Student: The surface this minibinder covers on ATP-dependent Clp protease proteolytic subunit 2 includes a short strand, the loop before it, the helix after it and a nearby charged patch. The binder has 82 residues.

Target sequence: MPVIPYVVESNGREERTYDIYSRLLKDRIIFLGQQVDDQISNALVAQMLFLQADDPKKDIHMYINSPGGSITAGMAIYDTMQFVSCDVATYCIGQAASMGAVLLTAGAKGKRFALPNARIMIHQPLAGMQGTAREVEIHVAELRRIKQRMNEIMIEHTGHSLEKIEEDTDRDRFMSADEACSYGLIDKVVKSVDD

Starting binder: GLEKFENIEVEKITKDKIRVIFEFHDPHDDDPDNLDYITIVVDVDDNVELVPRDSNGRGSRPDEDLMLDALAYSLKQMRLAQ

Computed backbone of the complex, before any changes:
């Protein structure tokens, strides 16, 4: 398990110690740096709500390095990104795959970024399932609803037609940062903090 | 219906379990050699596995209407195999 570093800030009279993520939160920087599950989803939702209460007009900066994960957990993050009054700027570092790509492209228009060596991947929901015949029927019906909603989100944030989104997500489709920008998943490839 | 499937193969795994493989072309794919599949494993107790699609496109493609048609057919085939 990686060690989470601590930082110390001093004002000349006292010192305050933060873990690195808490310190970056003070600068309105939050991270999706793992597989999307309920735990990280609740943490990100709480952080976004906190930042909105702190300043409803300042941007939130979400860095994404994620292979994706739970659609339900991801939708909680997605909905909160749309719900808060702050623009949520998104930055892909390393990878944004599956639900991670959805969250990347869901950033505020003009504020969706990737660093130059980022890899972005889109695909449709996987169809593997098991259970009794009735349980499988219920899950297939739910898959239809999920697939429809994911397509609607992709259309909204990329501007592509349903037909193109369905074609492009039929199998795993990997993109470089530049390709993702041309596709409309992000707005700009950024190579430094000054971009 | 079953009319969109170009081939349906029923494979007996055990006396109590079959695998049914449905073969079809995507109407939006103009390559005649590029086939898609739905694969269902069903047993005598109506336990079902919809086999997930692998990286080569094998297993089950997430086409909900075709999956439901395939499921109904596979359940019928399991009953007939008894």
């Amino acid at each position: 398990m990686p060690v989470i570093p601590y930082v110390v800030e001093s004002n000349g009279r006292e010192e305050r110690t933060y873990d690195i993520y808490s310190r970056l939160l003070k600068d309105r920087i939050i991270f999706l740096g793992q597989q999307v599950d309920d735990q990280i989803s609740n943490a990100l939702v709480a952080q976004m709500l906190f930042l909105q209460a702190d300043d409803p007009k300042k941007d939130i900066h979400m860095y994404i390095n994620s292979p994706g994960g739970s659609i339900t957990a991801g939708m909680a993050i997605y909905d909160t990104m749309q719900f808060v009054s702050c623009d949520v700027a998104t930055y892909c570092i390393g990878q944004a795959a599956s639900m991670g790509a959805v969250l990347l492209t869901a950033g505020a228009k003009g504020k969706r970024f990737a660093l130059p060596n980022a890899r972005i991947m889109i695909h449709q929901p996987l169809a593997g399932m098991q259970g009794t015949a009735r349980e499988v029927e219920i899950h297939v019906a739910e898959l239809r609803r999920i697939k429809q909603r994911m397509n609607e989100i992709m259309i909204e944030h990329t501007g592509h037609s349903l037909e193109k989104i369905e074609e492009d997500t039929d199998r795993d489709r990997f993109m470089s940062a530049d390709e993702a920008c041309s596709y409309g998943l992000i707005d700009k490839v950024v190579k430094s903090v000054d971009d | 219906g079953l009319e969109k499937f170009e081939n349906i193969e029923v494979e007996k795994i055990t006396k109590d379990k079959i695998r049914v493989i449905f073969e079809f072309h995507d109407p939006h794919d103009d390559d005649p050699d590029n086939l898609d599949y739905i694969t269902i494993v069903v047993d005598v107790d109506d336990n079902v596995e919809l086999v997930p699609r692998d990286s080569n496109g094998r297993g089950s493609r997430p086409d909900e209407d075709l999956m439901l048609d395939a499921l109904a057919y596979s359940l019928k085939q399991m009953r007939l195999a008894q």

How do they fit together?

Tutor: The binder's fourth strand pairs with the target backbone at M129, G131 and A133. Its first helix lies along the target helix from A133 to K147, and several charged side chains reach target D170 and R171. These structures and all the binding effects, however plausible, are computed rather than measured.

Student: What does the binder substitution M67H do in the first round?

Tutor: Predicted binding is weaker. In the binder helix, M67 rests against target V140 and L143, and with histidine there the complex cannot be modelled reliably. A polar ring probably suits this hydrophobic patch less well than flexible methionine.

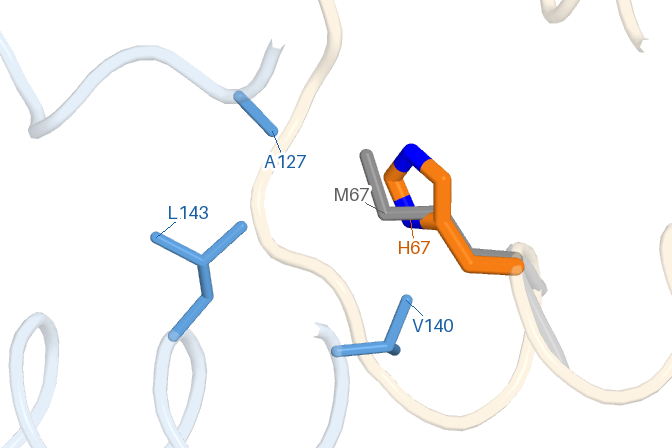
M67H near target A127, V140 and L143, with the old side chain gray, the new one orange and target residues blue. Dashes in these pictures mark polar contacts in a single prediction; the description keeps to bonds found in a majority of the models.

Student: And E64D, in the same helix?

Tutor: It underperforms in silico. Binder E64 lies along target V140, L143 and R144 and forms a salt bridge with K147. The variant's placement is uncertain, but aspartate keeps the charge while losing a methylene, which suggests that reach matters.

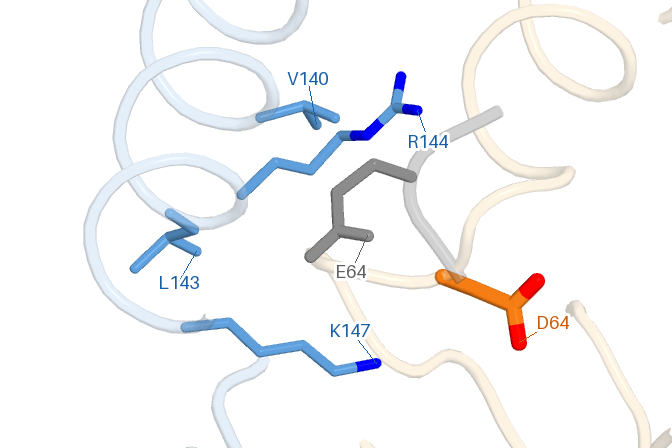
E64D beside target V140, L143, R144 and K147.

Student: How does L71F fare?

Tutor: It is expected to hurt. Binder L71, further along the helix, touches target E137. A rigid phenyl ring may fit poorly between the helices, although there is no dependable structure to confirm that.

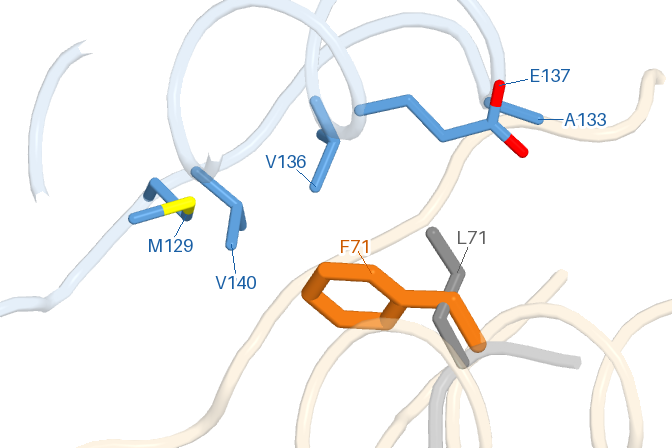
L71F with target A133, V136, E137 and V140.

Student: What about L50R/R53A/E64R?

Tutor: Predicted binding is far weaker, so the start remains the running best. There, binder L50 pairs with target M129, while binder R53 and E64 form salt bridges with target D170 and K147, respectively. The variant has no clear binding position. An arginine facing target R144 and K147 could be repelled, but any of the three substitutions may contribute.

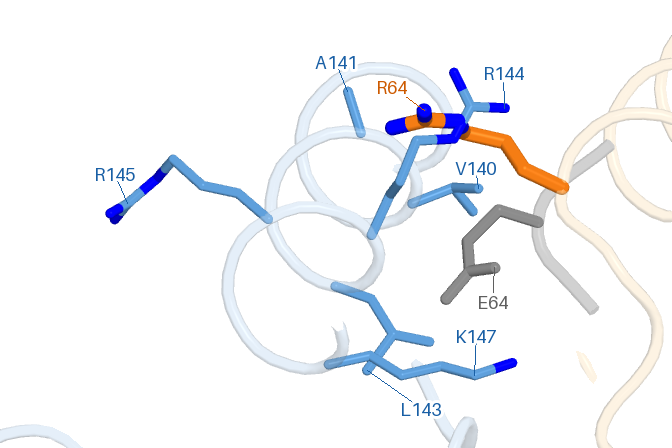
E64R, laid onto the earlier design's pose, near target V140, R144 and K147.

Student: What happens with H28Y?

Tutor: Predicted binding is far stronger, and this becomes the running best. In a binder loop, H28 only grazes target E163, whereas Y28 lies against target E167 and D170. The larger ring plausibly covers more of that helix. Binder D26 also gains a salt bridge with target R171.

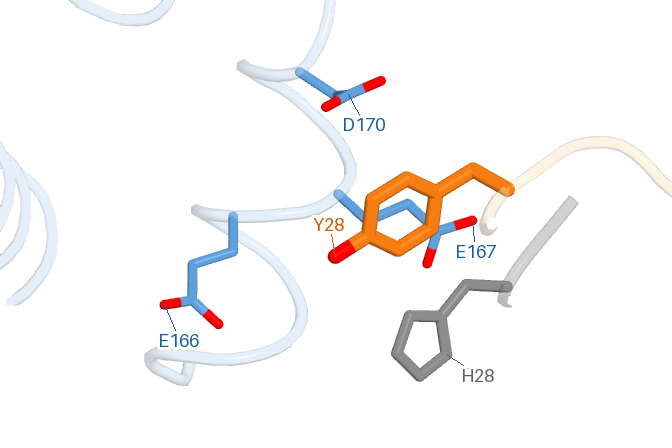
H28Y, with the old binder laid onto the new pose, near target E166, E167 and D170.

Student: And adding F24Y?

Tutor: It outperforms the running best in silico and is kept. Neither ring at this position in the binder's second strand makes lasting contact with the target, so the effect is presumably indirect. Binder Y28 gains a hydrogen bond to target E166, although binder R53 loses one to the backbone of target D170.

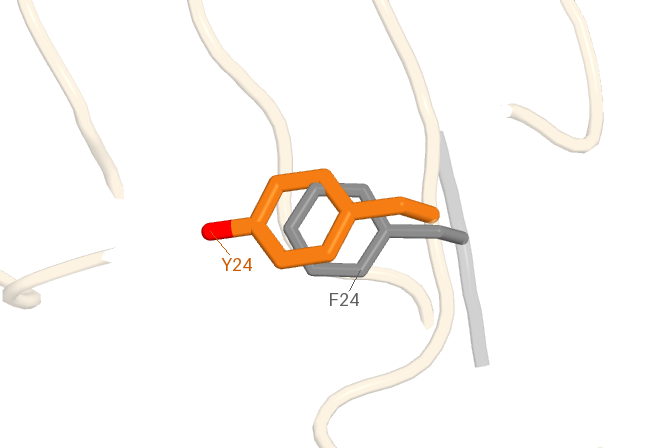
F24Y, with no target residue close enough to draw.

Student: What comes of V48W/D54R/E64Q?

Tutor: The combination is computed to be highly unfavorable, and no trustworthy arrangement emerges. In the running best, binder V48 sits against target A133 and V136, where tryptophan may be too bulky. Binder D54 and E64 pair with target R171 and K147, and the substitutions reverse one charge and remove the other. Their individual costs cannot be separated.

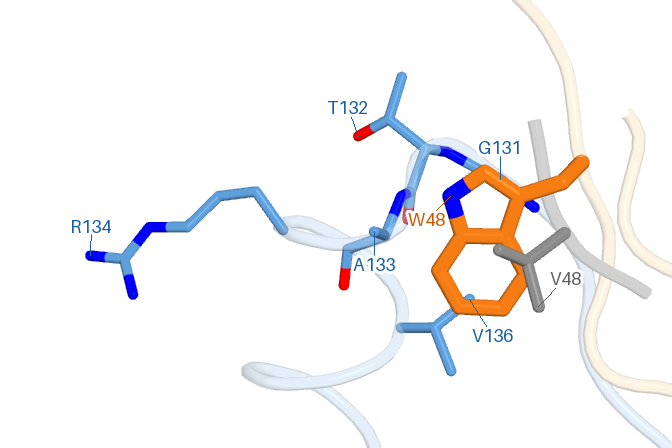
V48W, laid onto the earlier design's pose, near target G131, A133 and V136.

Student: How about L50Y/D54E/P62V?

Tutor: It underperforms by a wide margin in silico. Binder Y50 keeps the backbone pairing with target M129, and position 62 makes only glancing contact either way. However, binder E54 lacks the salt bridge D54 makes with target R171, and binder S60 loses a backbone hydrogen bond to target L126. A disturbed binder loop is one possible cause.

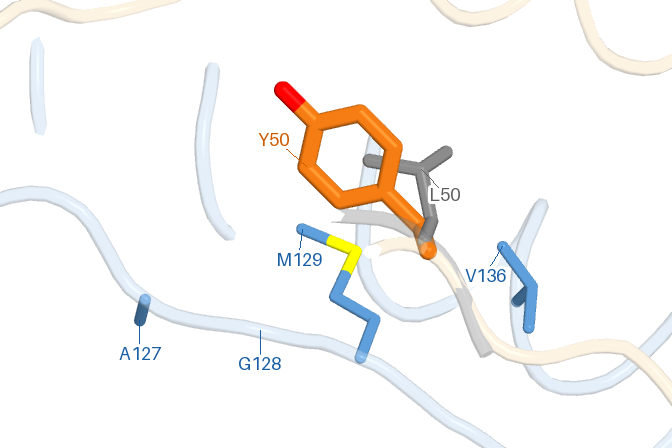
L50Y near target A127, G128, M129 and V136.

Student: What does D65Y do?

Tutor: Predicted binding is weaker. From the binder helix, D65 forms a salt bridge with target R144, while tyrosine finds no lasting partner. Losing that charge pair is the likely cost. The running best still carries just F24Y/H28Y.

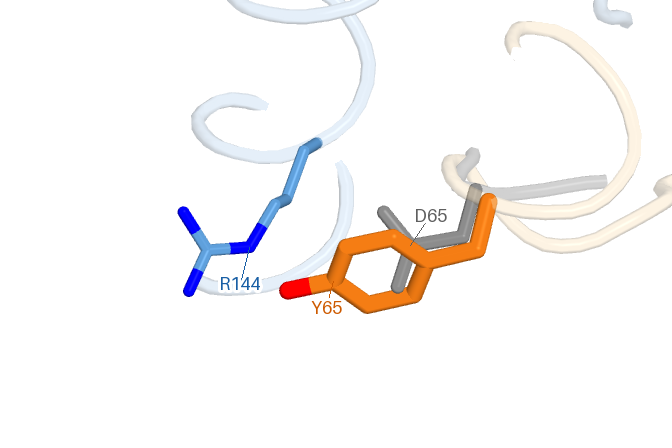
D65Y beside target R144.

Student: And the round with D45N/V51I/R61S?

Tutor: It is computed to be favorable, and all three substitutions carry forward. In the binder loop, R61 only brushes target Q124 and L126. Serine nestles against both, and hydrogen-bonds to target K147 and the backbone of P125. Binder N45 and I51 have no persistent target contact, so serine is the likeliest contributor, though this round does not isolate it.

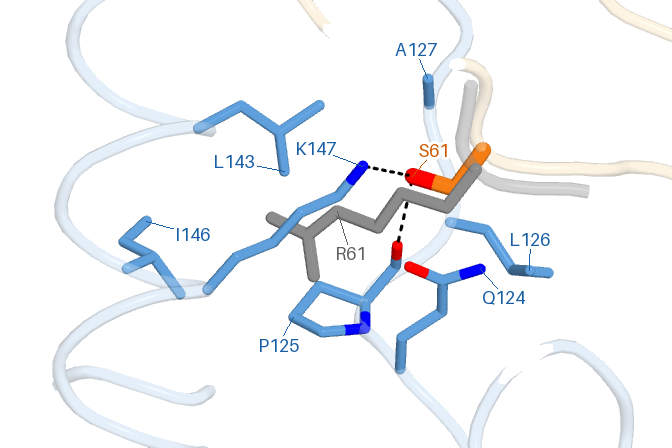
R61S among target Q124, P125, L126 and K147.

Student: What about S60W, next door?

Tutor: It is expected to hurt badly. Binder S60 makes a backbone hydrogen bond with target A127. Tryptophan loses it, merely skimming A127 and R171, and binder Y28 loses contact with target E166 and D170. The bulky ring may displace both binder loops.

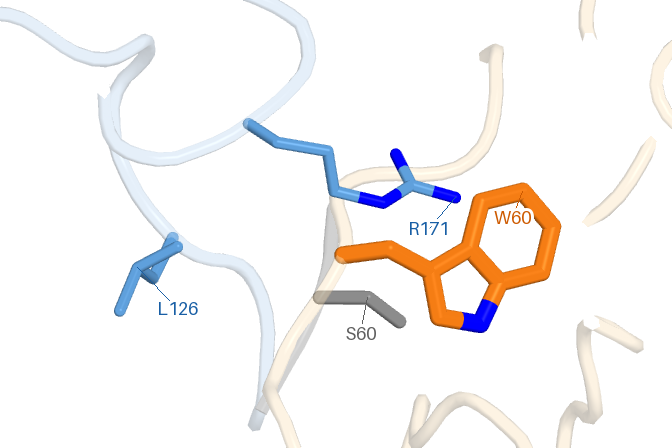
S60W near target L126 and R171.

Student: And S60V?

Tutor: Predicted binding is about the same, so serine stays. Valine preserves the backbone bond with target A127, suggesting that this position needs modest size more than a hydroxyl. Binder D54 and D65 lose their salt bridges without an evident net cost.

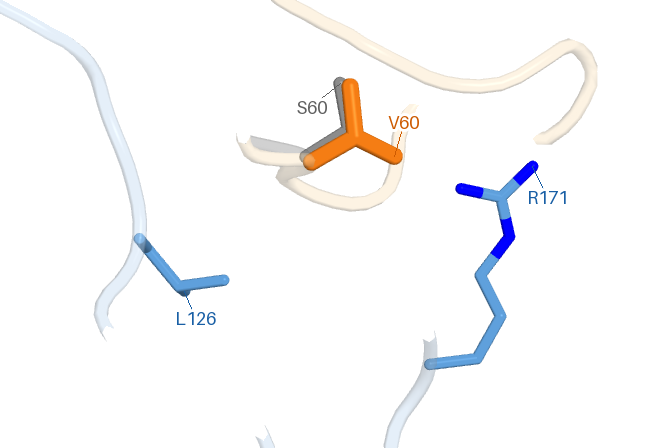
S60V near target L126 and R171.

Student: How does D26N/D29E/E49D compare?

Tutor: It is computed to be roughly neutral and is not kept. Binder N26 hydrogen-bonds to target D170, removing a like-charge pairing but giving up a salt bridge with R171. Binder E29 retains the bridge D29 makes with that arginine, while binder D49 largely withdraws from target Q130. Gains and losses may cancel.

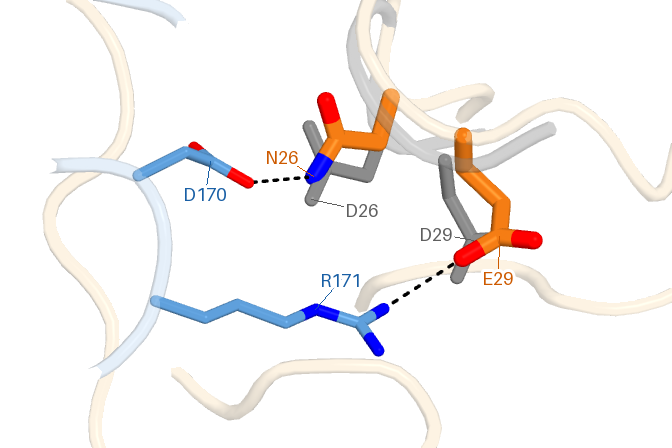
D26N/D29E beside target D170 and R171.

Student: What is the effect of S61Q?

Tutor: It underperforms in silico. Glutamine hydrogen-bonds to the target backbone at P125 and A127 but lacks serine's bonds to target K147. Binder S60 also loses its backbone pairing, so the longer side chain may seat the loop less well.

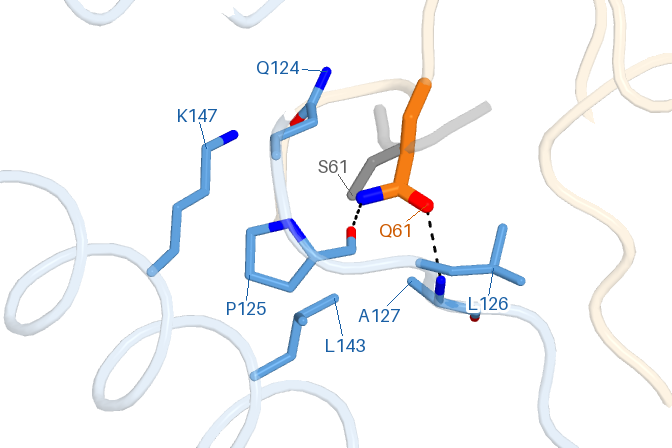
S61Q among target P125, L126, A127 and K147.

Student: And P62E?

Tutor: This substitution is computed to be unfavorable. The backbone of binder P62 hydrogen-bonds to target K147, whereas glutamate holds no contact, and binder S60 again loses its bond with target A127. Proline's rigidity may help shape the loop.

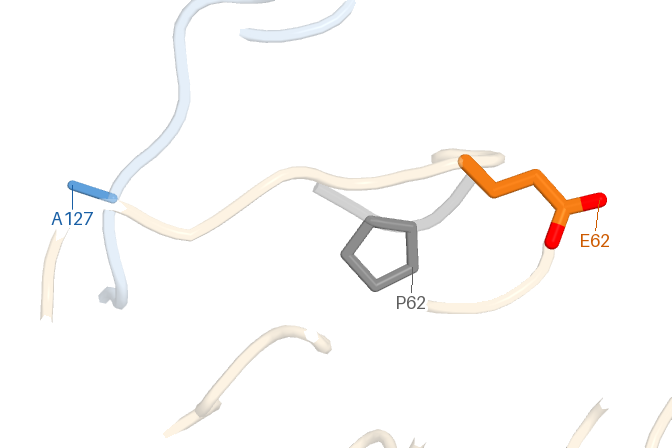
P62E near target A127.

Student: How does S61Y turn out?

Tutor: Predicted binding is weaker. Tyrosine lies against target Q124, P125 and L126, but serine's hydrogen bonds disappear, as does the one from binder P62 to target K147. Together with S61Q, this points to a need for a small polar residue.

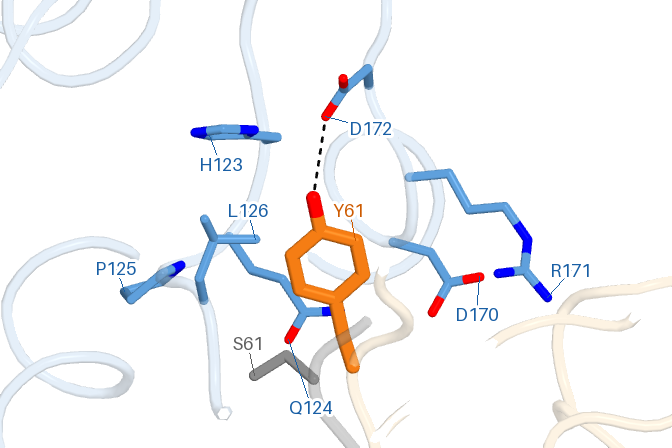
S61Y near target Q124, P125 and L126.

Student: What about E49T?

Tutor: It performs about equally in silico, and the running best is unchanged. Both glutamate and threonine touch target Q130 from the binder strand, so a negative charge appears unnecessary here.

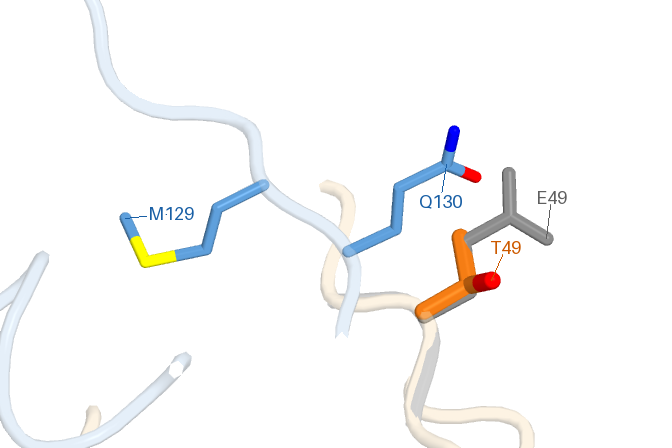
E49T beside target M129 and Q130.

Student: Which design ranks highest overall?

Tutor: The one carrying F24Y/H28Y/D45N/V51I/R61S, whose predicted binding is far stronger than the start's and whose interface is modelled with confidence.

Its sequence: GLEKFENIEVEKITKDKIRVIFEYHDPYDDDPDNLDYITIVVDVNDNVELIPRDSNGRGSSPDEDLMLDALAYSLKQMRLAQ

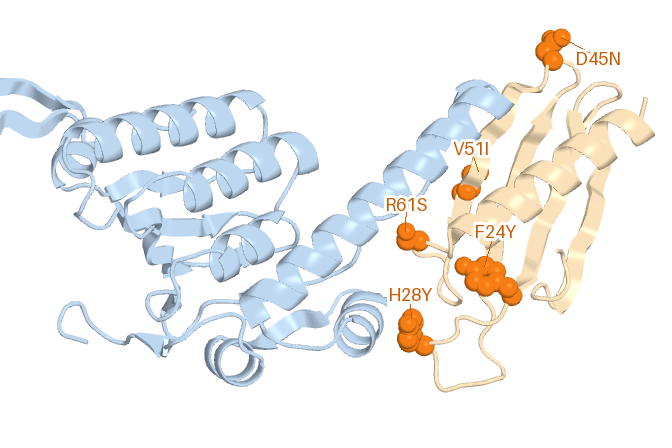
The whole final complex, with the target pale blue, the binder pale orange and side chains that differ from the start as orange spheres.

Student: So what does this target want from a binder?

Tutor: The predictions favor backbone pairing through binder D46, V48 and L50, beside a helix whose M67, L68, L71 and L75 cover the target around A133, V136, E137 and V140. They favor acidic binder residues facing the target's positive ones: E64 at K147, D65 at R144, and a cluster including D54 at R171, although not every salt bridge appears essential.

Elsewhere in the binder, they favor tyrosine at 28 against target E166, E167 and D170, tyrosine at 24 away from direct contact, and a loop with a small residue at 60, serine at 61 and proline at 62. Position 49 looks tolerant. They disfavor bulky residues at 60 or 61, glutamate at 62, a shorter acid at 64, and the rings tried at 65, 67 and 71.